Antibody variants against a metal-sensitive transcriptional regulator

The target is a metal-sensitive transcriptional regulator from the Patescibacteria group: MKKTHKYQLLINRLNRAEGQVRALRESLEKDSIKDCKEFITQIKAARSALKHTSEQYVLMHIKKCQSLPAKKRDEQISEAIKVLASD

The starting antibody Fv, with its heavy and light chains each numbered sequentially: VH: EVQLVQSGAEVKKPGSSVKVSCKASGGTLNYHEVSWVRQAPGQGLEWMGGIFPADGDTNYAQKFQGRVTITADESTSTAYMELSSLRSEDTAVYYCARENSGDPESAFVLASWGQGTLVTVSS VL: NFMLTQPHSVSESPGKTVTISCTRSSGSIYLQLVYWYQQRPGSAPTTVIYRNDKRPSGVPDRFSGSIDSSSNSASLTISGLKTEDEADYYCQSNDFSLDIYVFGGGTKLTVL

Modelled complex:
């Protein structure tokens, strides 16, 4: 049984976010930014991609919690949602 | 390595809908973005939209918003594109393409393409 | 949204060098990555350049890609041109804030 399939969706989403961050870094290195608003908008896009990844991680965690006894399941789910919301 | 096999050619009347399938073999669609790209006769490539099958997250080009629906079935590793309210200008070859985001170097590359599905819209 | 503009056609003799341009209409080309595809008649496209200037395994080193920030454009250069290079070529880029892909209009390369 291979572990890579367990988190492959998240790994792939992180690889995409890494690509976005690289484009931003290279744009600064080349001094190619013509519009401050454009750069900030793309920074926000990269941040949103990471946030989306964290949301998917929490959903996977919640699904795993469904097999736990009710009290422990409720505690784990509540903690996960609290961490996600506290940004 | 992954091979994408699409459903066969279709002939449709104006006003109807078409649904094209795209099935992976030798790999999976589930963890990668699958895009739909069309090409009218003698014309260029036009991105329509995409889906991440594992979470159902979809994105559409503005031109097709409201007419295209992209879905996926994780259990069969199959993506679908449905285009409604067909017109003669929708006559095109429809491709599915999968990115390869298992490597950060190749993210956003449309790396594997299906063979294409000709959809002809005629009265 | 933005557009990627390519010349409609280019032609050149075997052994020579051709350059196909891809100009982005709005937004900085360096903020996004550029990809190039080759499409032969009756076939699906295949990747010849990814991430601005990288070649997939199996693509000859006579294919190269570049970015020019001053003209806000990307270029595909094919040196040592061969008759088998005759095909349509498309650039592609993204807008990560809109989560979309955009293709250029395509360029028909004729090798005379």
């Amino acid at each position: 049984m291979k572990k890579t399939h367990k988190y492959q969706l998240l790994i792939n989403r992180l690889n995409r976010a890494e690509g976005q961050v690289r484009a931003l870094r290279e744009s600064l290195e080349k001094d190619s930014i013509k519009d401050c608003k454009e750069f900030i908008t793309q920074i926000k896009a990269a941040r949103s991609a990471l946030k989306h990844t964290s949301e998917q991680y929490v959903l996977m965690h919640i699904k795993k919690c469904q097999s736990l006894p009710a009290k422990k399941r409720d505690e784990q789910i509540s903690e996960a949602i609290k961490v996600l919301a506290s940004d | 390595e992954v091979q994408l096999v699409q459903s066969g050619a279709e002939v449709k009347k104006p006003g109807s809908s078409v649904k094209v399938s795209c099935k992976a073999s030798g790999g999976t669609l589930n963890y990668h973005e699958v895009s739909w790209v069309r090409q009218a006769p003698g014309q260029g490539l036009e991105w329509m939209g995409g889906i991440f099958p594992a979470d159902g997250d979809t994105n559409y080009a503005q031109k097709f918003q409201g007419r295209v629906t992209i879905t996926a079935d994780e259990s069969t590793s199959t993506a679908y594109m449905e285009l409604s309210s067909l017109r003669s200008e929708d006559t095109a070859v429809y491709y599915c393409a999968r990115e390869n985001s298992g490597d950060p170097e190749s993210a956003f590359v449309l790396a594997s393409w299906g063979q294409g599905t000709l959809v002809t819209v005629s009265s | 949204n933005f557009m990627l503009t390519q010349p409609h056609s280019v032609s050149e003799s075997p052994g020579k060098t051709v350059t196909i341009s891809c100009t982005r209409s709005s937004g900085s080309i360096y903020l996004q990555l550029v990809y190039w595809y080759q499409q032969r008649p009756g076939s699906a496209p295949t990747t010849v350049i990814y991430r601005n200037d990288k070649r997939p395994s199996g693509v000859p080193d006579r294919f190269s890609g570049s970015i020019d920030s001053s003209s806000n454009s990307a270029s595909l250069t094919i040196s040592g041109l061969k008759t088998e290079d005759e095909a349509d070529y498309y650039c592609q880029s993204n807008d990560f804030s809109l989560d979309i892909y955009v293709f250029g209009g395509g360029t028909k390369l004729t090798v005379l």

All structures and outcomes here are computed predictions, not measurements.

1. Heavy Y31F with heavy S101R ranks lower than the start, which remains the working design. Heavy Y31 lies against target Q8 and L9, and its backbone hydrogen-bonds to N12. Heavy S101 rests on target N12 and R16, with a backbone bond to N15. The variant cannot be placed reliably on the target, so its contacts offer no explanation.

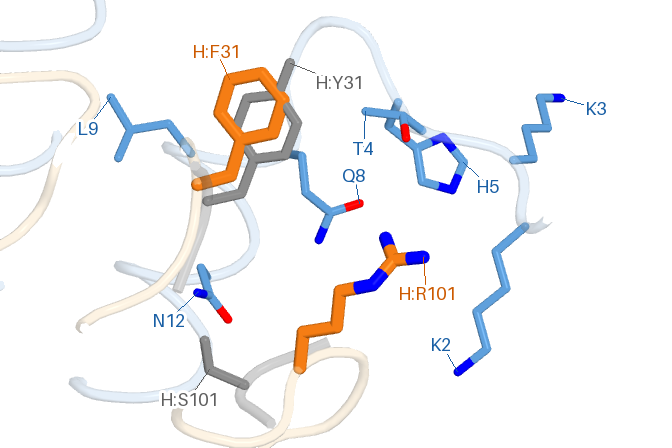
Heavy Y31F and S101R near target Q8, L9 and N12, with old side chains gray, new ones orange and target residues blue. Here and below, any dashes link polar atoms that lie close in one sampled model; some don't hold up in repeat predictions, and the text doesn't count them.

2. Heavy H32Y with light S28D ranks higher and becomes the working design. The tyrosine settles against target N12, which histidine only grazed. Light 28 trades hydrogen bonds with target S32 and E38 for contact with I33 and a bond to the K34 backbone. Aspartate may suit this target loop because it accepts bonds from backbone NH groups, though either edit could supply the gain.

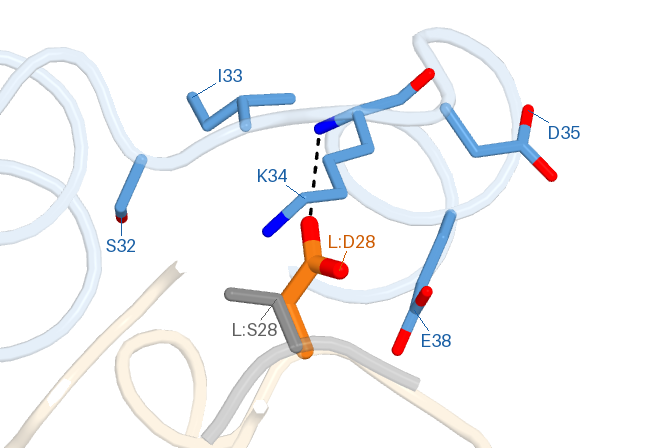
Light S28D beside target S32, I33, K34 and E38.

3. Heavy S101T and G102H together rank lower. Both positions keep their backbone bonds to target N15, but threonine loses serine's contact with N12. This stretch of CDR-H3 may need small residues to fit closely against the helix.

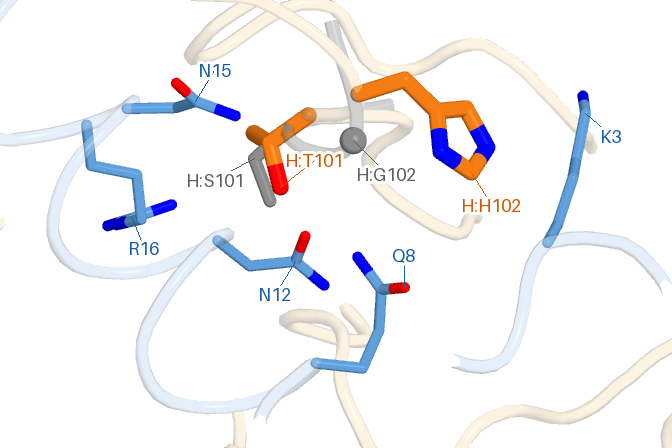
Heavy S101T and G102H with target N12, N15 and R16.

4. Light Y30R with light L33P leaves the ranking about the same and is not kept. Arginine retains contact with target S27 and bonds to the S32 backbone, but gives up tyrosine's packing against K30 and S32. Proline sits against target A23, as leucine did.

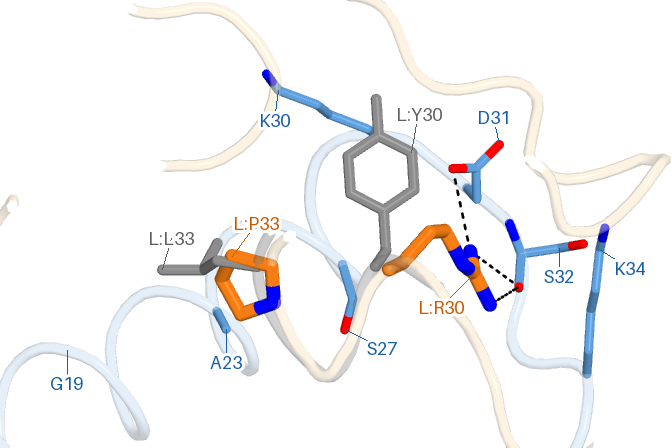
Light Y30R and L33P with target A23, S27, K30 and S32.

5. The variant with heavy F52Y and light D28K ranks lower. The heavy 52 ring stays against target R13 and R16 and adds a hydrogen bond to R16. Light K28 shifts to target E38, leaving I33 and the K34 backbone. Lysine cannot accept hydrogen bonds as aspartate does, a plausible cost, although the tyrosine may also contribute.

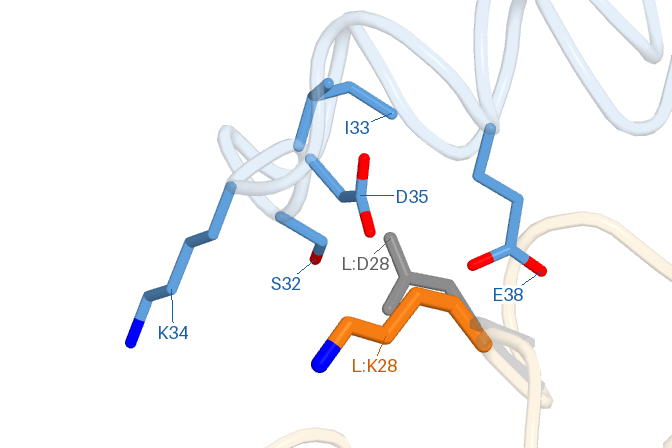
Light D28K near target I33, K34 and E38.

6. Heavy F108E with light D28Q also ranks lower. Glutamate still meets target R16 but loses the ring's contact with Q20. Glutamine keeps the contacts with target I33 and K34 and adds bonds to D35 and E38. Extra hydrogen bonds need not make a better design, and losing the aromatic ring may outweigh them here.

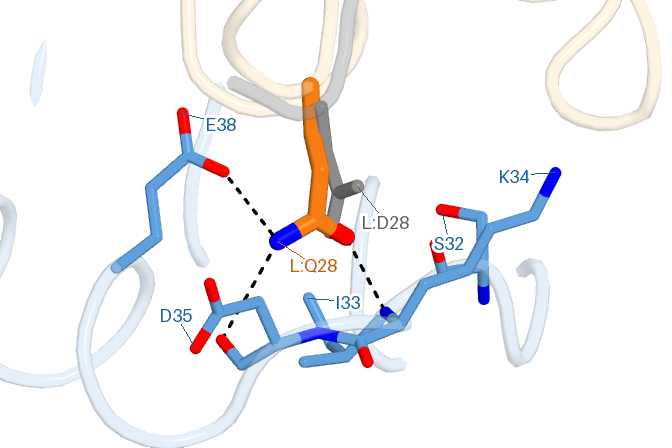
Light D28Q with target I33, K34, D35 and E38.

7. With light R51A and F96H, the ranking hardly moves and the working design stands. Histidine takes over phenylalanine's contact with target Q20. Alanine removes a positive charge from beside target R22, but also the packing there, so the effects may cancel.

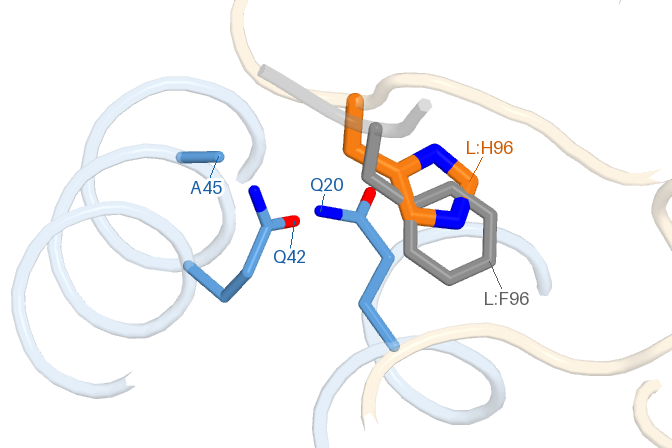
Light F96H near target Q20, Q42 and A45.

8. Light G27N with light L33P ranks higher, and both edits enter the working design. Asparagine lies against target E38 and hydrogen-bonds to it, where glycine scarcely reached. Proline keeps the contact with target A23 and may stiffen CDR-L1. Elsewhere, light D99 regains a salt bridge to target R16 that was lost in variant 2. The comparison does not separate the two edits.

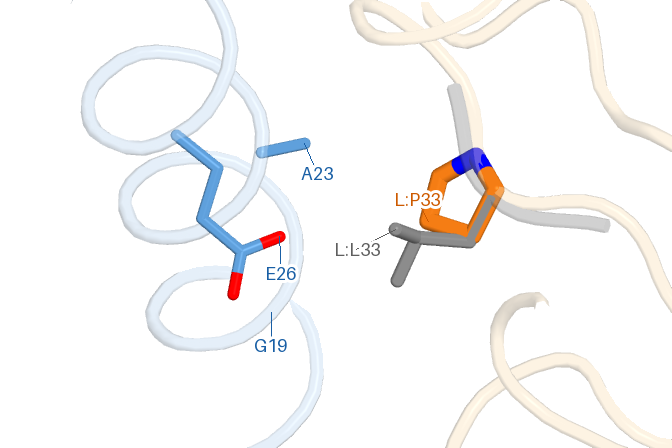
Light L33P with target G19, A23 and E26.

9. Heavy P104T with light R51W ranks about level and is set aside. Threonine hydrogen-bonds to target N15 and E18, which proline rested against. Tryptophan covers target G19, R22 and A23 and bonds to E26, without arginine's charge beside R22. Light P33 loses its contact with target A23, perhaps offsetting these additions.

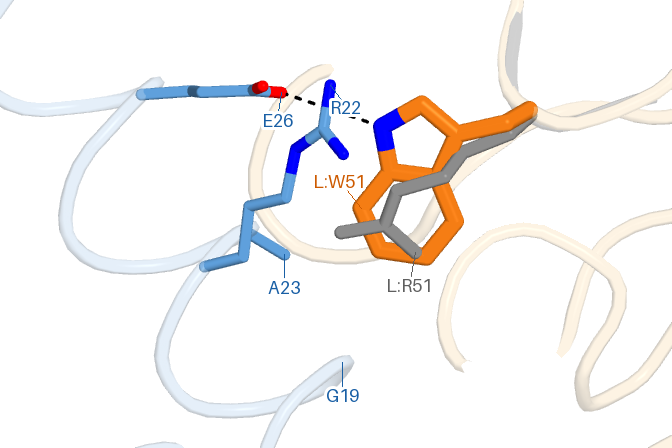
Light R51W beside target G19, R22, A23 and E26.

10. Heavy P104Y and light S97N bring no clear change in rank and are not kept. Tyrosine spans target E18, G19 and R22, where proline met N15 and E18, and asparagine firms up a faint contact with target T41. In a possible trade-off, heavy E105 loses its salt bridge to target R22 and heavy F108 leaves target Q20.

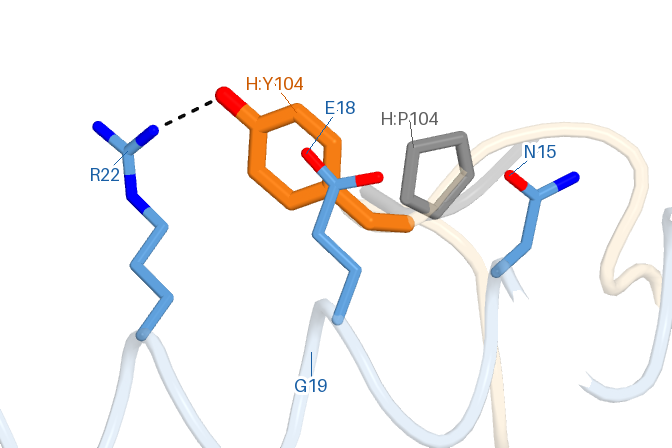
Heavy P104Y with target N15, E18, G19 and R22.

11. Heavy G102H with heavy F108I ranks far lower. Histidine preserves the backbone bond to target N15, but isoleucine makes no lasting contact where phenylalanine met R16 and Q20. Light D28 also comes away from target I33 and K34. Hydrophobicity alone seems insufficient at heavy 108, though G102H, also present in variant 3, may share the blame.

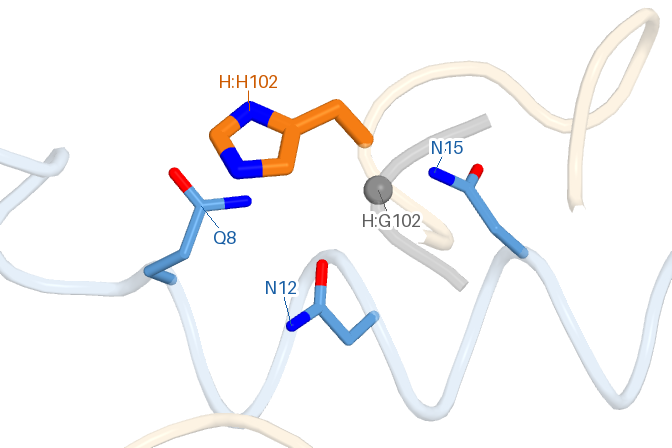
Heavy G102H near target Q8, N12 and N15.

12. Heavy D103N with light N27G ranks about the same, so the working design is unchanged. Heavy 103 only brushes target N15 in either form, and returning to glycine gives up the bond to target E38. That bond therefore looks dispensable. This hints that proline helped in variant 8, although it brought no gain alongside light Y30R in variant 4.

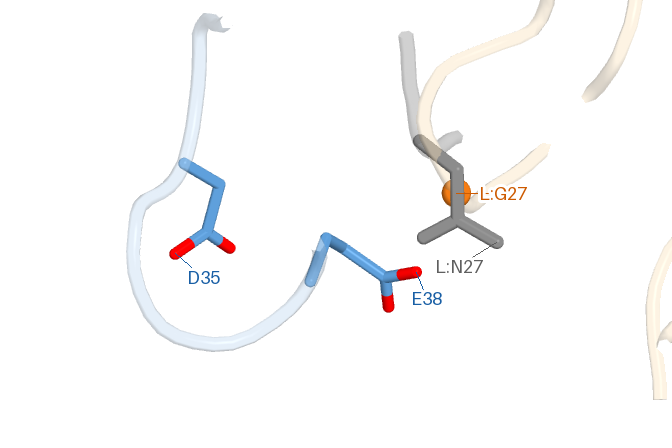
Light N27G with target D35 and E38.

13. Pairing heavy D57T with heavy S101Y lowers the rank. Threonine loses aspartate's salt bridge to target R13 and hydrogen bond to H52. Tyrosine holds none of serine's contacts with target N12, R16 and N15. Either loss could explain the result, and every variant that enlarges heavy S101 has ranked lower.

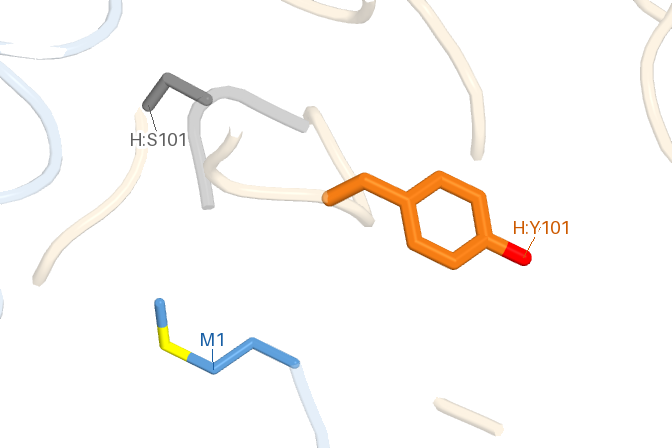
Heavy S101Y and target M1, with the old binder laid onto the new pose.

14. Heavy G26W with heavy F108Q ranks lower. Glycine was only just within reach of target M1, and tryptophan finds no stable partner. Glutamine meets target R16 but not Q20, and heavy E99 loses its salt bridge to R16. Glutamate, isoleucine and glutamine all forfeit the Q20 contact, suggesting that heavy 108 needs the breadth of a ring.

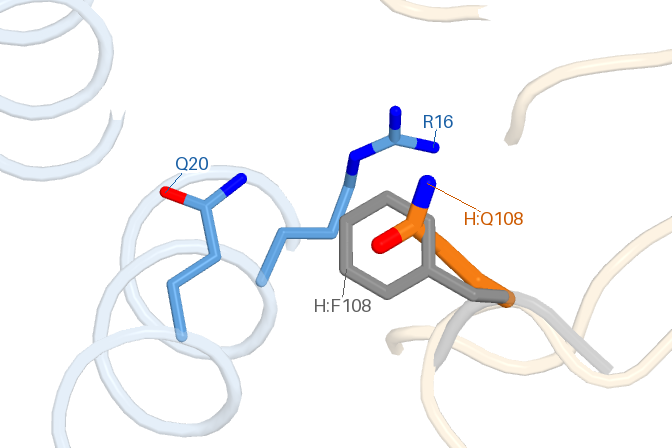
Heavy F108Q beside target R16 and Q20.

15. Heavy E33L with heavy E99D ranks higher and becomes the working design. Both glutamates formed salt bridges with target R16. Now the shorter aspartate keeps its bridge while leucine lies against the arginine. Arginine has a hydrocarbon stem as well as a charged tip, so mixed nonpolar and acidic partners may suit it better than crowded acids. Light R51 also gains a salt bridge to target E26, and neither edit can be credited alone.

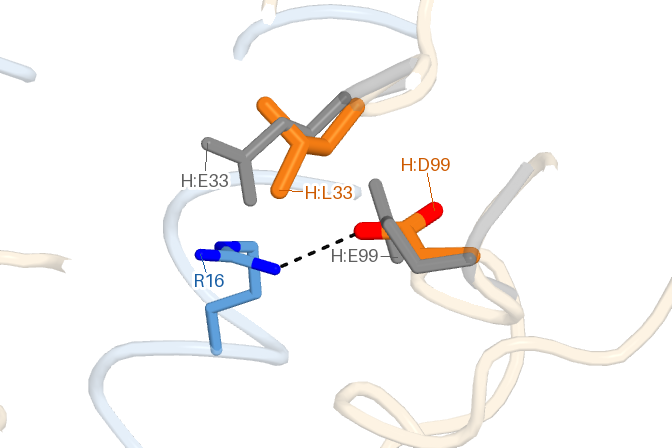
Heavy E33L and E99D around target R16.

16. Heavy E105D with light Y30G ranks roughly level and is not kept. Aspartate retains the salt bridge to target R22 without sitting near the like charge of E18. Glycine gives up tyrosine's packing against target S27, K30 and S32. A gain may balance a loss, or neither may matter much.

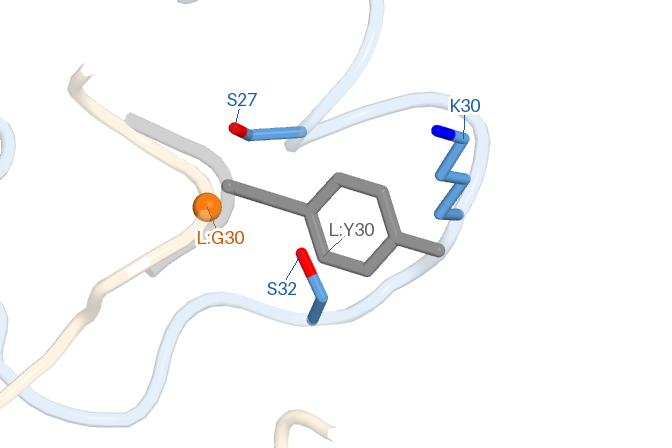
Light Y30G with target S27, K30 and S32.

The best design is variant 15, which ranks far higher than the start and has a confidently predicted interface. It carries heavy H32Y, E33L and E99D, and light G27N, S28D and L33P.

Its sequence is: VH: EVQLVQSGAEVKKPGSSVKVSCKASGGTLNYYLVSWVRQAPGQGLEWMGGIFPADGDTNYAQKFQGRVTITADESTSTAYMELSSLRSEDTAVYYCARDNSGDPESAFVLASWGQGTLVTVSS VL: NFMLTQPHSVSESPGKTVTISCTRSSNDIYLQPVYWYQQRPGSAPTTVIYRNDKRPSGVPDRFSGSIDSSSNSASLTISGLKTEDEADYYCQSNDFSLDIYVFGGGTKLTVL

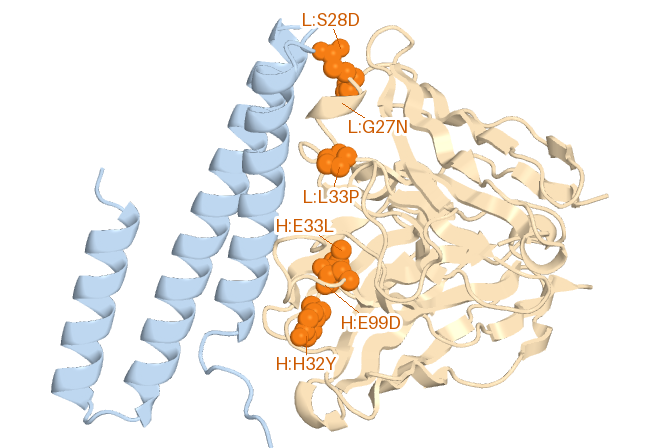
The final complex, with the target pale blue, the binder pale orange and side chains that differ from the start as orange spheres.

The predictions favor a binder that surrounds target R16 with both charge and nonpolar surface: aspartates at heavy 99 and light 99, leucine at heavy 33, and phenylalanines at heavy 52 and 108. Along the same helix, the acids heavy D55 and D57 pair with target R13, and the heavy Y31 ring covers target Q8 and L9. Small residues at heavy 101 and 102 offer their backbones to target N15.

On the light chain, the predictions favor aspartate at 28 to bond with the backbone of target K34 and D35. Nonpolar light L31 lies against target I33, E38, F39 and Q42, and compact light P33 meets target A23. Heavy 104 and light 30, 51, 96 and 97 appear more tolerant of change.

Because the edits come in pairs, these preferences are inferences. They argue against enlarging heavy 101 or 102, removing the ring at heavy 108, or giving up the acids at heavy 57 and light 28.